Client: My target is an RNA-binding protein from Eubacteriales: MVIYEQGGLVKSLSGHDKNEIFVILREEGEYLYLADGKTRTSDKPKRKNKKHVQIIHVKKEELNQKLVQGLPVTDVEIKTFIRHFKREN

My starting binder is an antibody Fv: VH: QVQLVQSGAEVKKPGSSVKVSCKASGGTLSKYLNSWVRQAPGQGLEWMGGIVPKFDIINYAQKFQGRVTITADESTSTAYMELSSLRSEDTAVYYCARPELTKRSSSSGKLELTVIWGQGTTVTVSS VL: QSALTQPASVSASPGQSITISCTGTSSDIGSGMGISWYQQHPGKAPKLLIFDVSKRPSGVSHRFSGSKSGNTASLTISGLQAEDEADYYCASIKFNGSRVFGTGTKVTVL

Predicted complex (target, then binder):
Amino acid sequence: MVIYEQGGLVKSLSGHDKNEIFVILREEGEYLYLADGKTRTSDKPKRKNKKHVQIIHVKKEELNQKLVQGLPVTDVEIKTFIRHFKREN
Amino acid sequence: QVQLVQSGAEVKKPGSSVKVSCKASGGTLSKYLNSWVRQAPGQGLEWMGGIVPKFDIINYAQKFQGRVTITADESTSTAYMELSSLRSEDTAVYYCARPELTKRSSSSGKLELTVIWGQGTTVTVSS
Amino acid sequence: QSALTQPASVSASPGQSITISCTGTSSDIGSGMGISWYQQHPGKAPKLLIFDVSKRPSGVSHRFSGSKSGNTASLTISGLQAEDEADYYCASIKFNGSRVFGTGTKVTVL
């Protein structure tokens, strides 16, 4: 079973955003709320079915802690995490 | 185990202010949303606001904006809530609450959330 | 910001199941940041029963379950026991991190 954690990353498998990388803000049933801090900001996330994403086994611990307790995360935090991941991979 | 210990009961006159303290014994306030919640006699729970010291986050519920001030002193692990211009309808039990985050192997390493509450502080506003 | 709407009271006999509804707007519940449920016995501070719609903290009975459909969240108590007689509150988390409580539901065990 794939585990989708808040503050983790996914890659889109379909649609206009195919191959784009997003931070998981929240999991709800078969859906994820996703943000990239650019076109999908933290206050306007994209809702996407889990079957349309591939988990990336990377998580930012500070984002995880903030999101689990329902605290807002900034677009800068999101962009920085995605940028660092892309540089290392 | 972390406990939240609040200051004692207060009796206040209309128009005055009250400041309630909440000390985290055996823990810290820094990365947590330290919330204040009140409950008037026979009434429901009402969120007033909260503070997250590490992230410089302070939120107030719209109803209390302008009358409530929430602060924290990290050196003493104590949060404070001050409510000004008191009226009789401010008579209530005032609680502090903060989450506790734990990581358990049985949850596949996911963070689990619980909530720790203070014992409550009764504030009575009467002439 | 209006409180989330809950029934004022619900009653049932021991062993029965009850469901408590919690209704708000789309920004409160439908598309919100999560729903929690709290139990409060008289004279005591509230206790968290459910967070993130359906998750139970360690130590909370499996008789308590949560769900959501549209703009309504639900708490179900199965196998009702005398100790379940208490007040129950839902709470939603807004995008800015603020919270909104429901109006509360008194559960009576007949």

What does the site look like?

Consultant: The heavy chain (HC) lies against a helix and loop running from Glu62 to Pro72, while the light chain (LC) reaches the strand residues Arg26 and Glu28. Numbering is sequential along each chain, and residues without HC or LC are the target's. All structures and outcomes here are computed, with nothing measured. Each variant is compared with the template, the best design so far.

Client: Judge HC L111Q with LC F95Y: does binding drop?

Consultant: No, it is predicted to hold steady, so the template stays. HC Gln111 keeps the leucine's contact with Val68 but leaves Asn64 and Gln65. LC Tyr95 only grazes the Ser42 to Pro45 loop and Pro72.

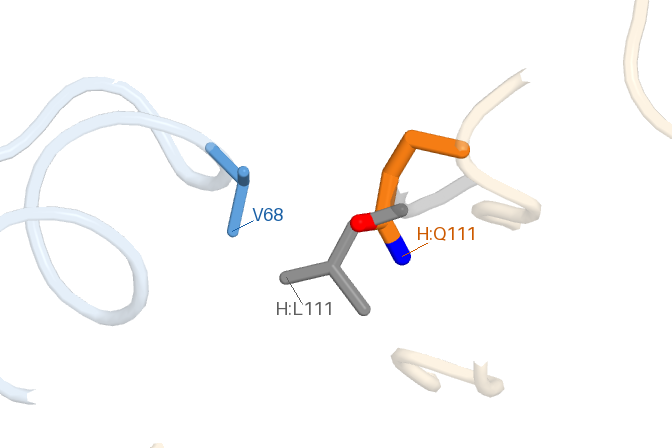
HC L111Q near Val68, with the old binder overlaid on the new pose; old side chains are gray, new ones orange and target residues blue. Only one of the repeated predictions is pictured each time, with dashes for its possible hydrogen bonds; only those that persist from model to model count as bonds in the text.

Client: Does LC G32D strengthen binding?

Consultant: No, predicted binding stays about the same. The aspartate rests against Tyr33, but the glycine's backbone hydrogen bond to Arg26 goes, as does LC Lys68's salt bridge with Glu28.

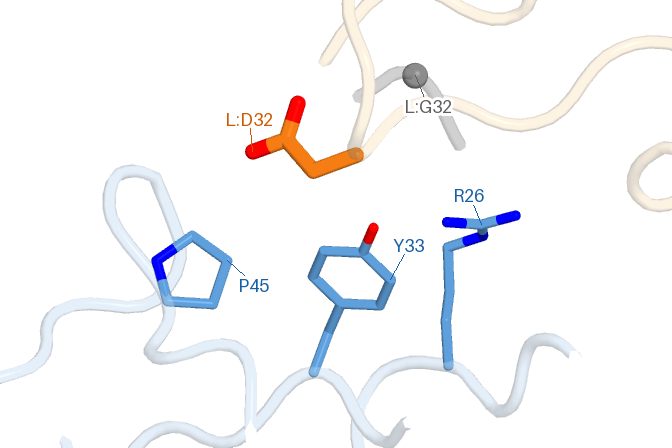
LC G32D with Arg26, Tyr33 and Pro45.

Client: Is the binder improved by LC I93W plus LC F95D?

Consultant: It appears not; modelled binding worsens sharply. LC Ile93 lies against Gly70, whereas tryptophan hydrogen-bonds to that backbone and spreads onto Leu71 and Pro72. LC Asp95 finds no stable partner. The pose shifts and HC Val52 loses Leu71, perhaps through crowding, though either swap could be responsible.

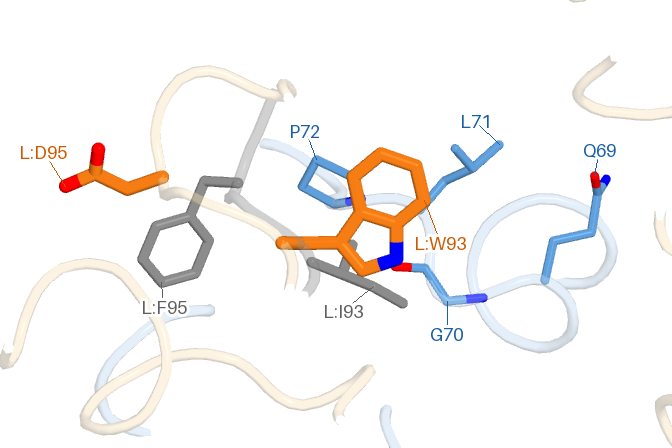
LC I93W and F95D by Gln69 to Pro72, with the old binder overlaid on the new pose.

Client: Might HC L33W with HC K110G bind more poorly?

Consultant: Yes, much poorer binding is expected. HC Trp33 keeps the leucine's contacts with Gln69 and Leu71, but HC Gly110 gives up the lysine's salt bridge with Glu27 and its packing against Ile3 and Glu5. That loss or the tryptophan's bulk could explain it.

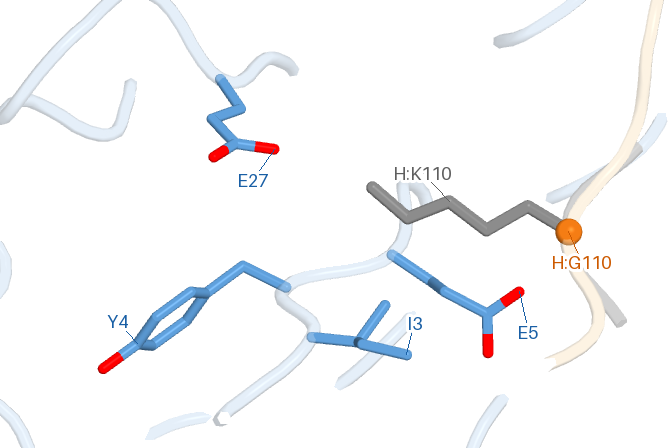
HC K110G with Ile3, Tyr4, Glu5 and Glu27.

Client: What verdict would you give LC N96F?

Consultant: Unfavourable; predicted binding goes down. Like the asparagine, the ring merely brushes Pro72, so it probably stays exposed for little return. LC Arg99 also loses its hydrogen bond to the Gly70 backbone.

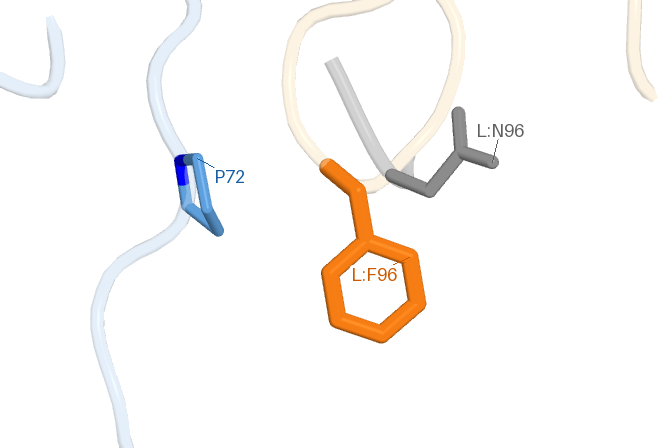
LC N96F beside Pro72.

Client: What happens if we go with HC S108N?

Consultant: Predicted binding is roughly unchanged. The longer asparagine turns a glancing contact with Ile3 into packing, apparently too peripheral to matter.

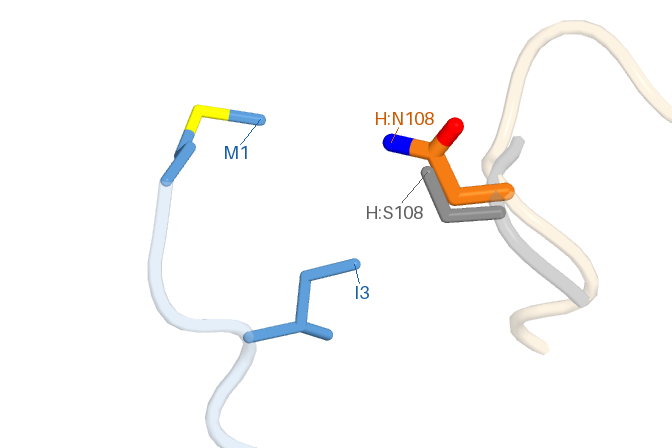
HC S108N with Met1 and Ile3.

Client: Does binding drop with LC G97I?

Consultant: No, it holds steady in the prediction. Isoleucine settles on Pro72, which glycine hardly reaches, but HC Ile57 loses that same proline, so this may be just an exchange.

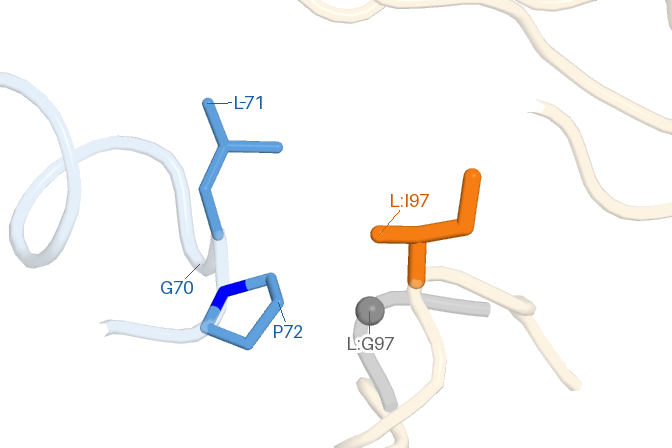
LC G97I with Gly70, Leu71 and Pro72.

Client: Do HC K31Y and HC L111I together strengthen binding?

Consultant: No, predicted binding gets weaker. HC Tyr31 keeps the backbone hydrogen bond to Gln69, while HC Ile111 keeps Val68 but loses Asn64 and Gln65. The earlier glutamine variant tolerates those losses, so they seem insufficient as an explanation.

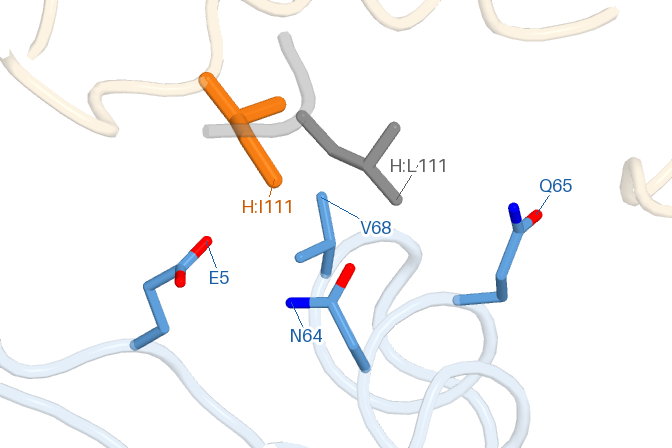
HC L111I with Glu5, Asn64, Gln65 and Val68.

Client: Is the binder improved by HC L101Y?

Consultant: It appears so from the prediction, and this becomes the template. In CDR-H3, the leucine packs against Gln65, whereas tyrosine lies on Gln69, whose amide plausibly suits a flat ring. HC Lys54 now hydrogen-bonds to Gln65, HC Ile57 moves from Pro72 to Leu71, and the LC Gly30 backbone bonds to Tyr33.

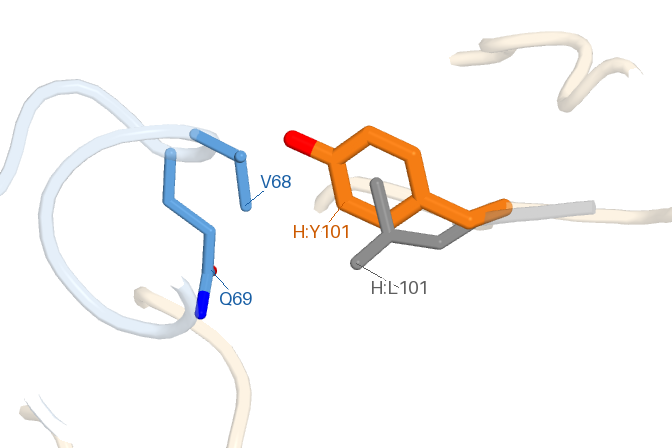
HC L101Y with Val68 and Gln69, the old binder overlaid on the new pose.

Client: Might HC Y101L with LC S98G bind more poorly?

Consultant: Yes, poorer binding is expected. The pose shifts, HC Leu101 sits on Gln65 and Val68, and those new HC Lys54, HC Ile57 and LC Gly30 contacts vanish. Neither LC Ser98 nor its replacement holds the target, so losing the tyrosine is the likelier cause.

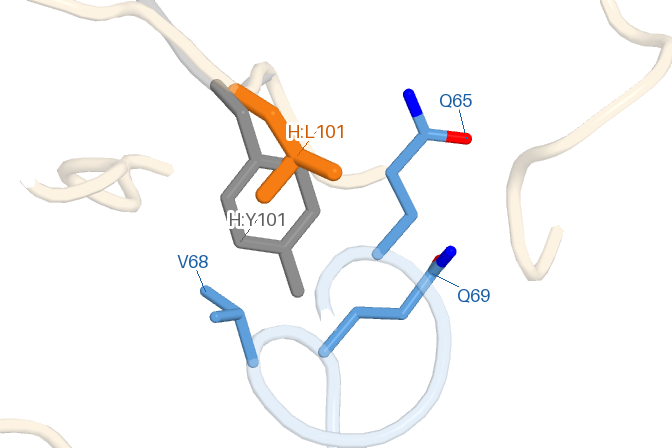
HC Y101L with Gln65, Val68 and Gln69, the old binder overlaid on the new pose.

Client: Your verdict on HC V52G with LC F95G?

Consultant: Strongly unfavourable; predicted binding falls steeply. In the template, HC Val52 covers Leu71, and LC Phe95 now nestles among Leu25, Tyr33, Asp43 and Pro45. With both side chains gone, no reliable pose emerges, presumably for want of hydrophobic anchoring.

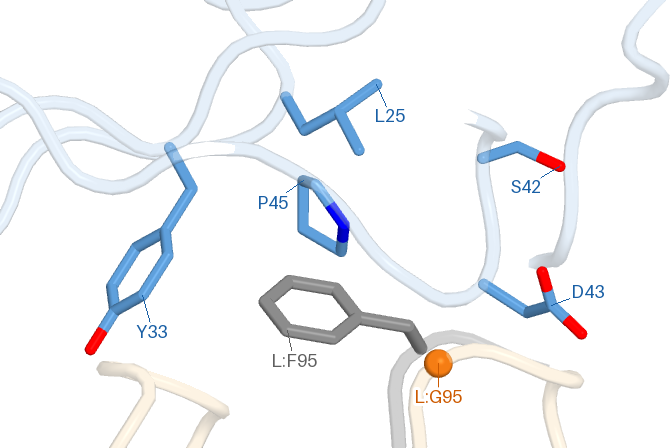
LC F95G with Leu25, Tyr33, Ser42, Asp43 and Pro45, the variant overlaid on the earlier pose.

Client: What happens with HC P99T and LC F95Y?

Consultant: Predicted binding gets much weaker. HC Thr99, like the proline, only skims Gln69, but the backbones of HC Lys31 and HC Leu33 lose their hydrogen bonds to it. LC Tyr95 keeps Asp43 and Pro45 while leaving Leu25 and Tyr33. Tyrosine is tolerated on the starting design, so either it suits this closer fit less well or the proline's rigidity matters.

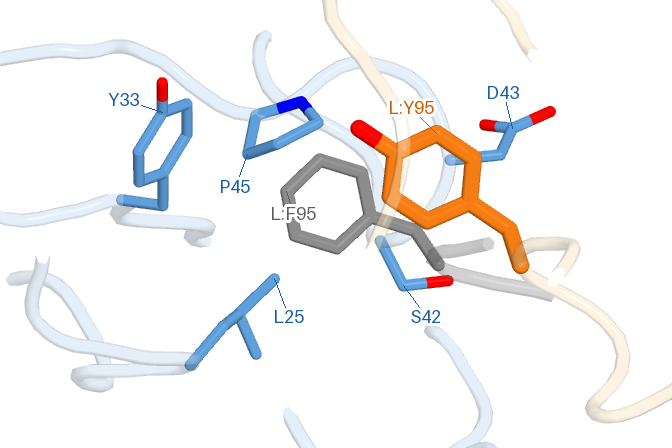
LC F95Y with Leu25, Tyr33, Ser42, Asp43 and Pro45.

Client: Judge HC V52Y with LC S31T: does binding drop?

Consultant: Yes, a large drop is predicted. HC Tyr52 keeps Leu71 and adds a hydrogen bond to Gln69, but HC Leu33 loses its own. LC Thr31 meets Tyr33 just as the serine does. The ring may be too bulky, though it is not tested alone.

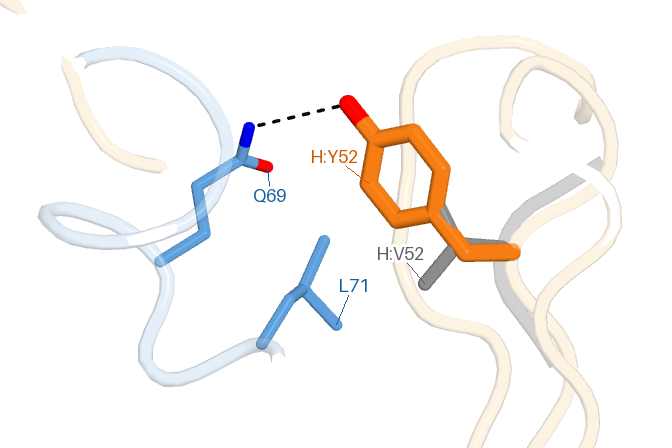
HC V52Y with Gln69 and Leu71.

Client: Does LC G32Q with LC V53D strengthen binding?

Consultant: No, modelled binding weakens. LC Gln32 retains the backbone bond to Arg26. Where valine makes only light contact, LC Asp53 forms a salt bridge with Arg26 but also approaches Glu28, and repulsion may cancel the gain. LC Ser31 and LC Met33 also lose packing on Tyr33 and Gly70, respectively.

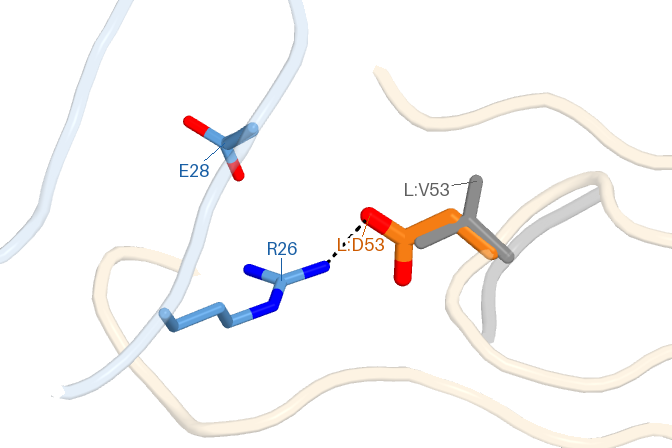
LC V53D with Arg26 and Glu28.

Client: Is the binder improved by LC G32S?

Consultant: It appears so; predicted binding rises, making this the template. The backbone bond to Arg26 persists, LC Phe95 gains contact with that arginine, and LC Lys68 no longer sits near its like charge, though HC Leu33 loses its bond to Gln69. Serine adds no contact itself, so it may act by steadying CDR-L1.

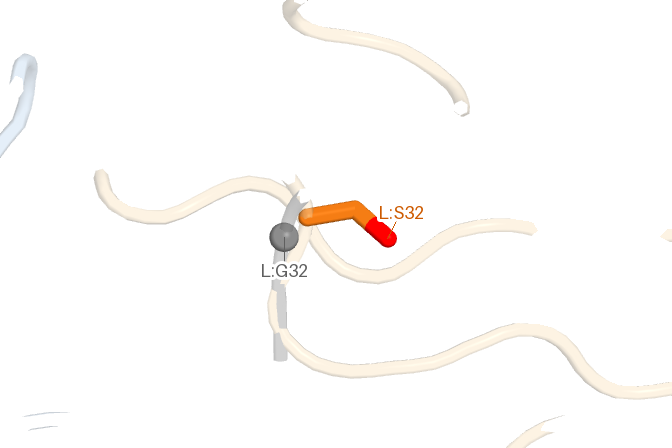
LC G32S, with no target residue close enough to draw.

Client: Might HC V52A bind more poorly?

Consultant: No; binding should be similar in the model, and we keep the valine. Alanine still reaches Leu71, and HC Leu33 regains its bond to Gln69, so a small nonpolar side chain seems sufficient.

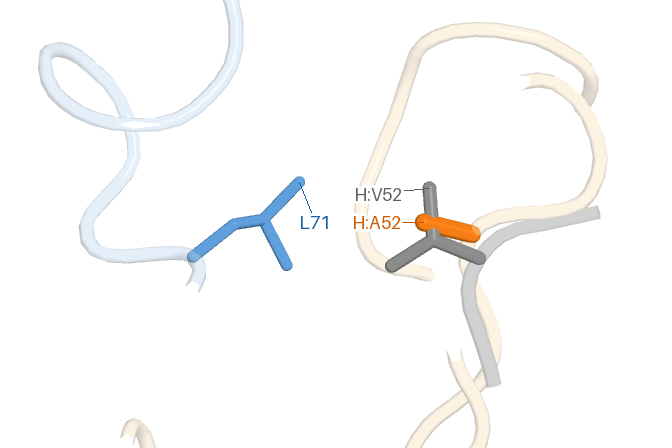
HC V52A beside Leu71.

Client: What verdict for LC G97K?

Consultant: Very unfavourable; predicted binding goes far down. Glycine skirts Gly70 and Pro72, while lysine makes no lasting contact, and HC Phe55 loses Leu71. Since isoleucine is tolerated on an earlier template, charge beside this nonpolar patch may matter more than size.

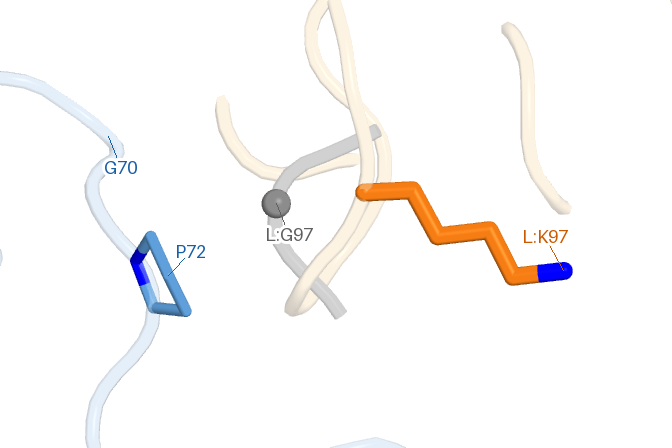
LC G97K with Gly70 and Pro72.

Client: What happens if we go with LC V53I and LC N96T?

Consultant: Predicted binding improves, and both swaps are carried forward. LC Ile53 packs against Glu28, which valine scarcely reaches, without bringing a charge. LC Thr96 brushes Asp43 and Pro72 as the asparagine does. The added packing is a plausible cause, but neither swap is isolated.

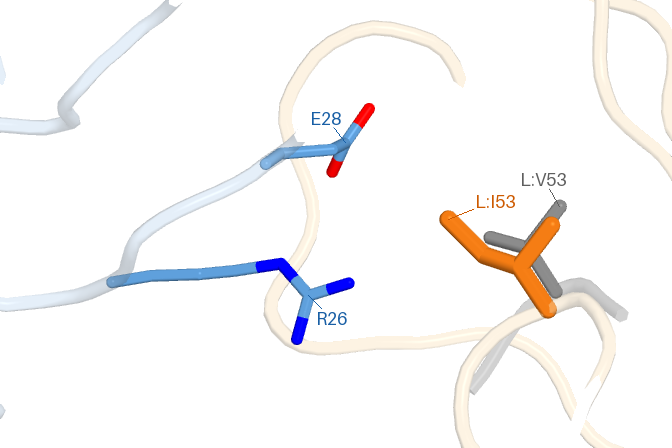
LC V53I with Arg26 and Glu28.

Client: Which design is best overall?

Consultant: That last variant, combining HC L101Y with LC G32S, V53I and N96T. It has a confidently modelled interface and is predicted to bind far better than the start: VH: QVQLVQSGAEVKKPGSSVKVSCKASGGTLSKYLNSWVRQAPGQGLEWMGGIVPKFDIINYAQKFQGRVTITADESTSTAYMELSSLRSEDTAVYYCARPEYTKRSSSSGKLELTVIWGQGTTVTVSS VL: QSALTQPASVSASPGQSITISCTGTSSDIGSSMGISWYQQHPGKAPKLLIFDISKRPSGVSHRFSGSKSGNTASLTISGLQAEDEADYYCASIKFTGSRVFGTGTKVTVL

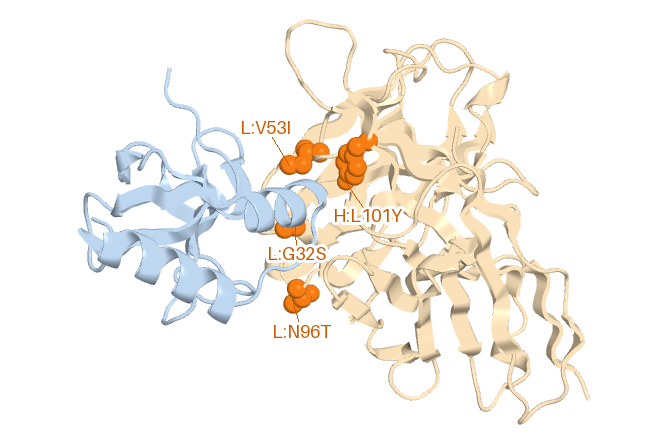
The final complex, with the target pale blue, the binder pale orange and side chains that differ from the start as orange spheres.

Client: So what does this target want?

Consultant: The predictions favour nonpolar cover for Leu71 from HC Leu33, HC Phe55, HC Ile57 and a compact valine or alanine at HC 52. Around the helix, they favour tyrosine at HC 101 against Gln69, with hydrogen bonds from the HC Lys31 backbone to Gln69, HC Lys54 to Gln65, and LC Arg99 to the Gln69 and Gly70 backbone.

On the strand side, they favour LC Phe95 among Leu25, Arg26, Tyr33 and Pro45, serine at LC 32 with its backbone bonded to Arg26, and complementary charges: LC Asp52 for Arg26 and LC Lys68 for Glu28. Isoleucine at LC 53 and threonine at LC 96 are favoured as a pair.

They disfavour phenylalanine at LC 96 and lysine at LC 97. Less certainly, because the swaps come in pairs, they argue against large rings at HC 33, HC 52 or LC 93, an acid at LC 53, and removing HC Pro99, HC Lys110 or the ring at LC 95.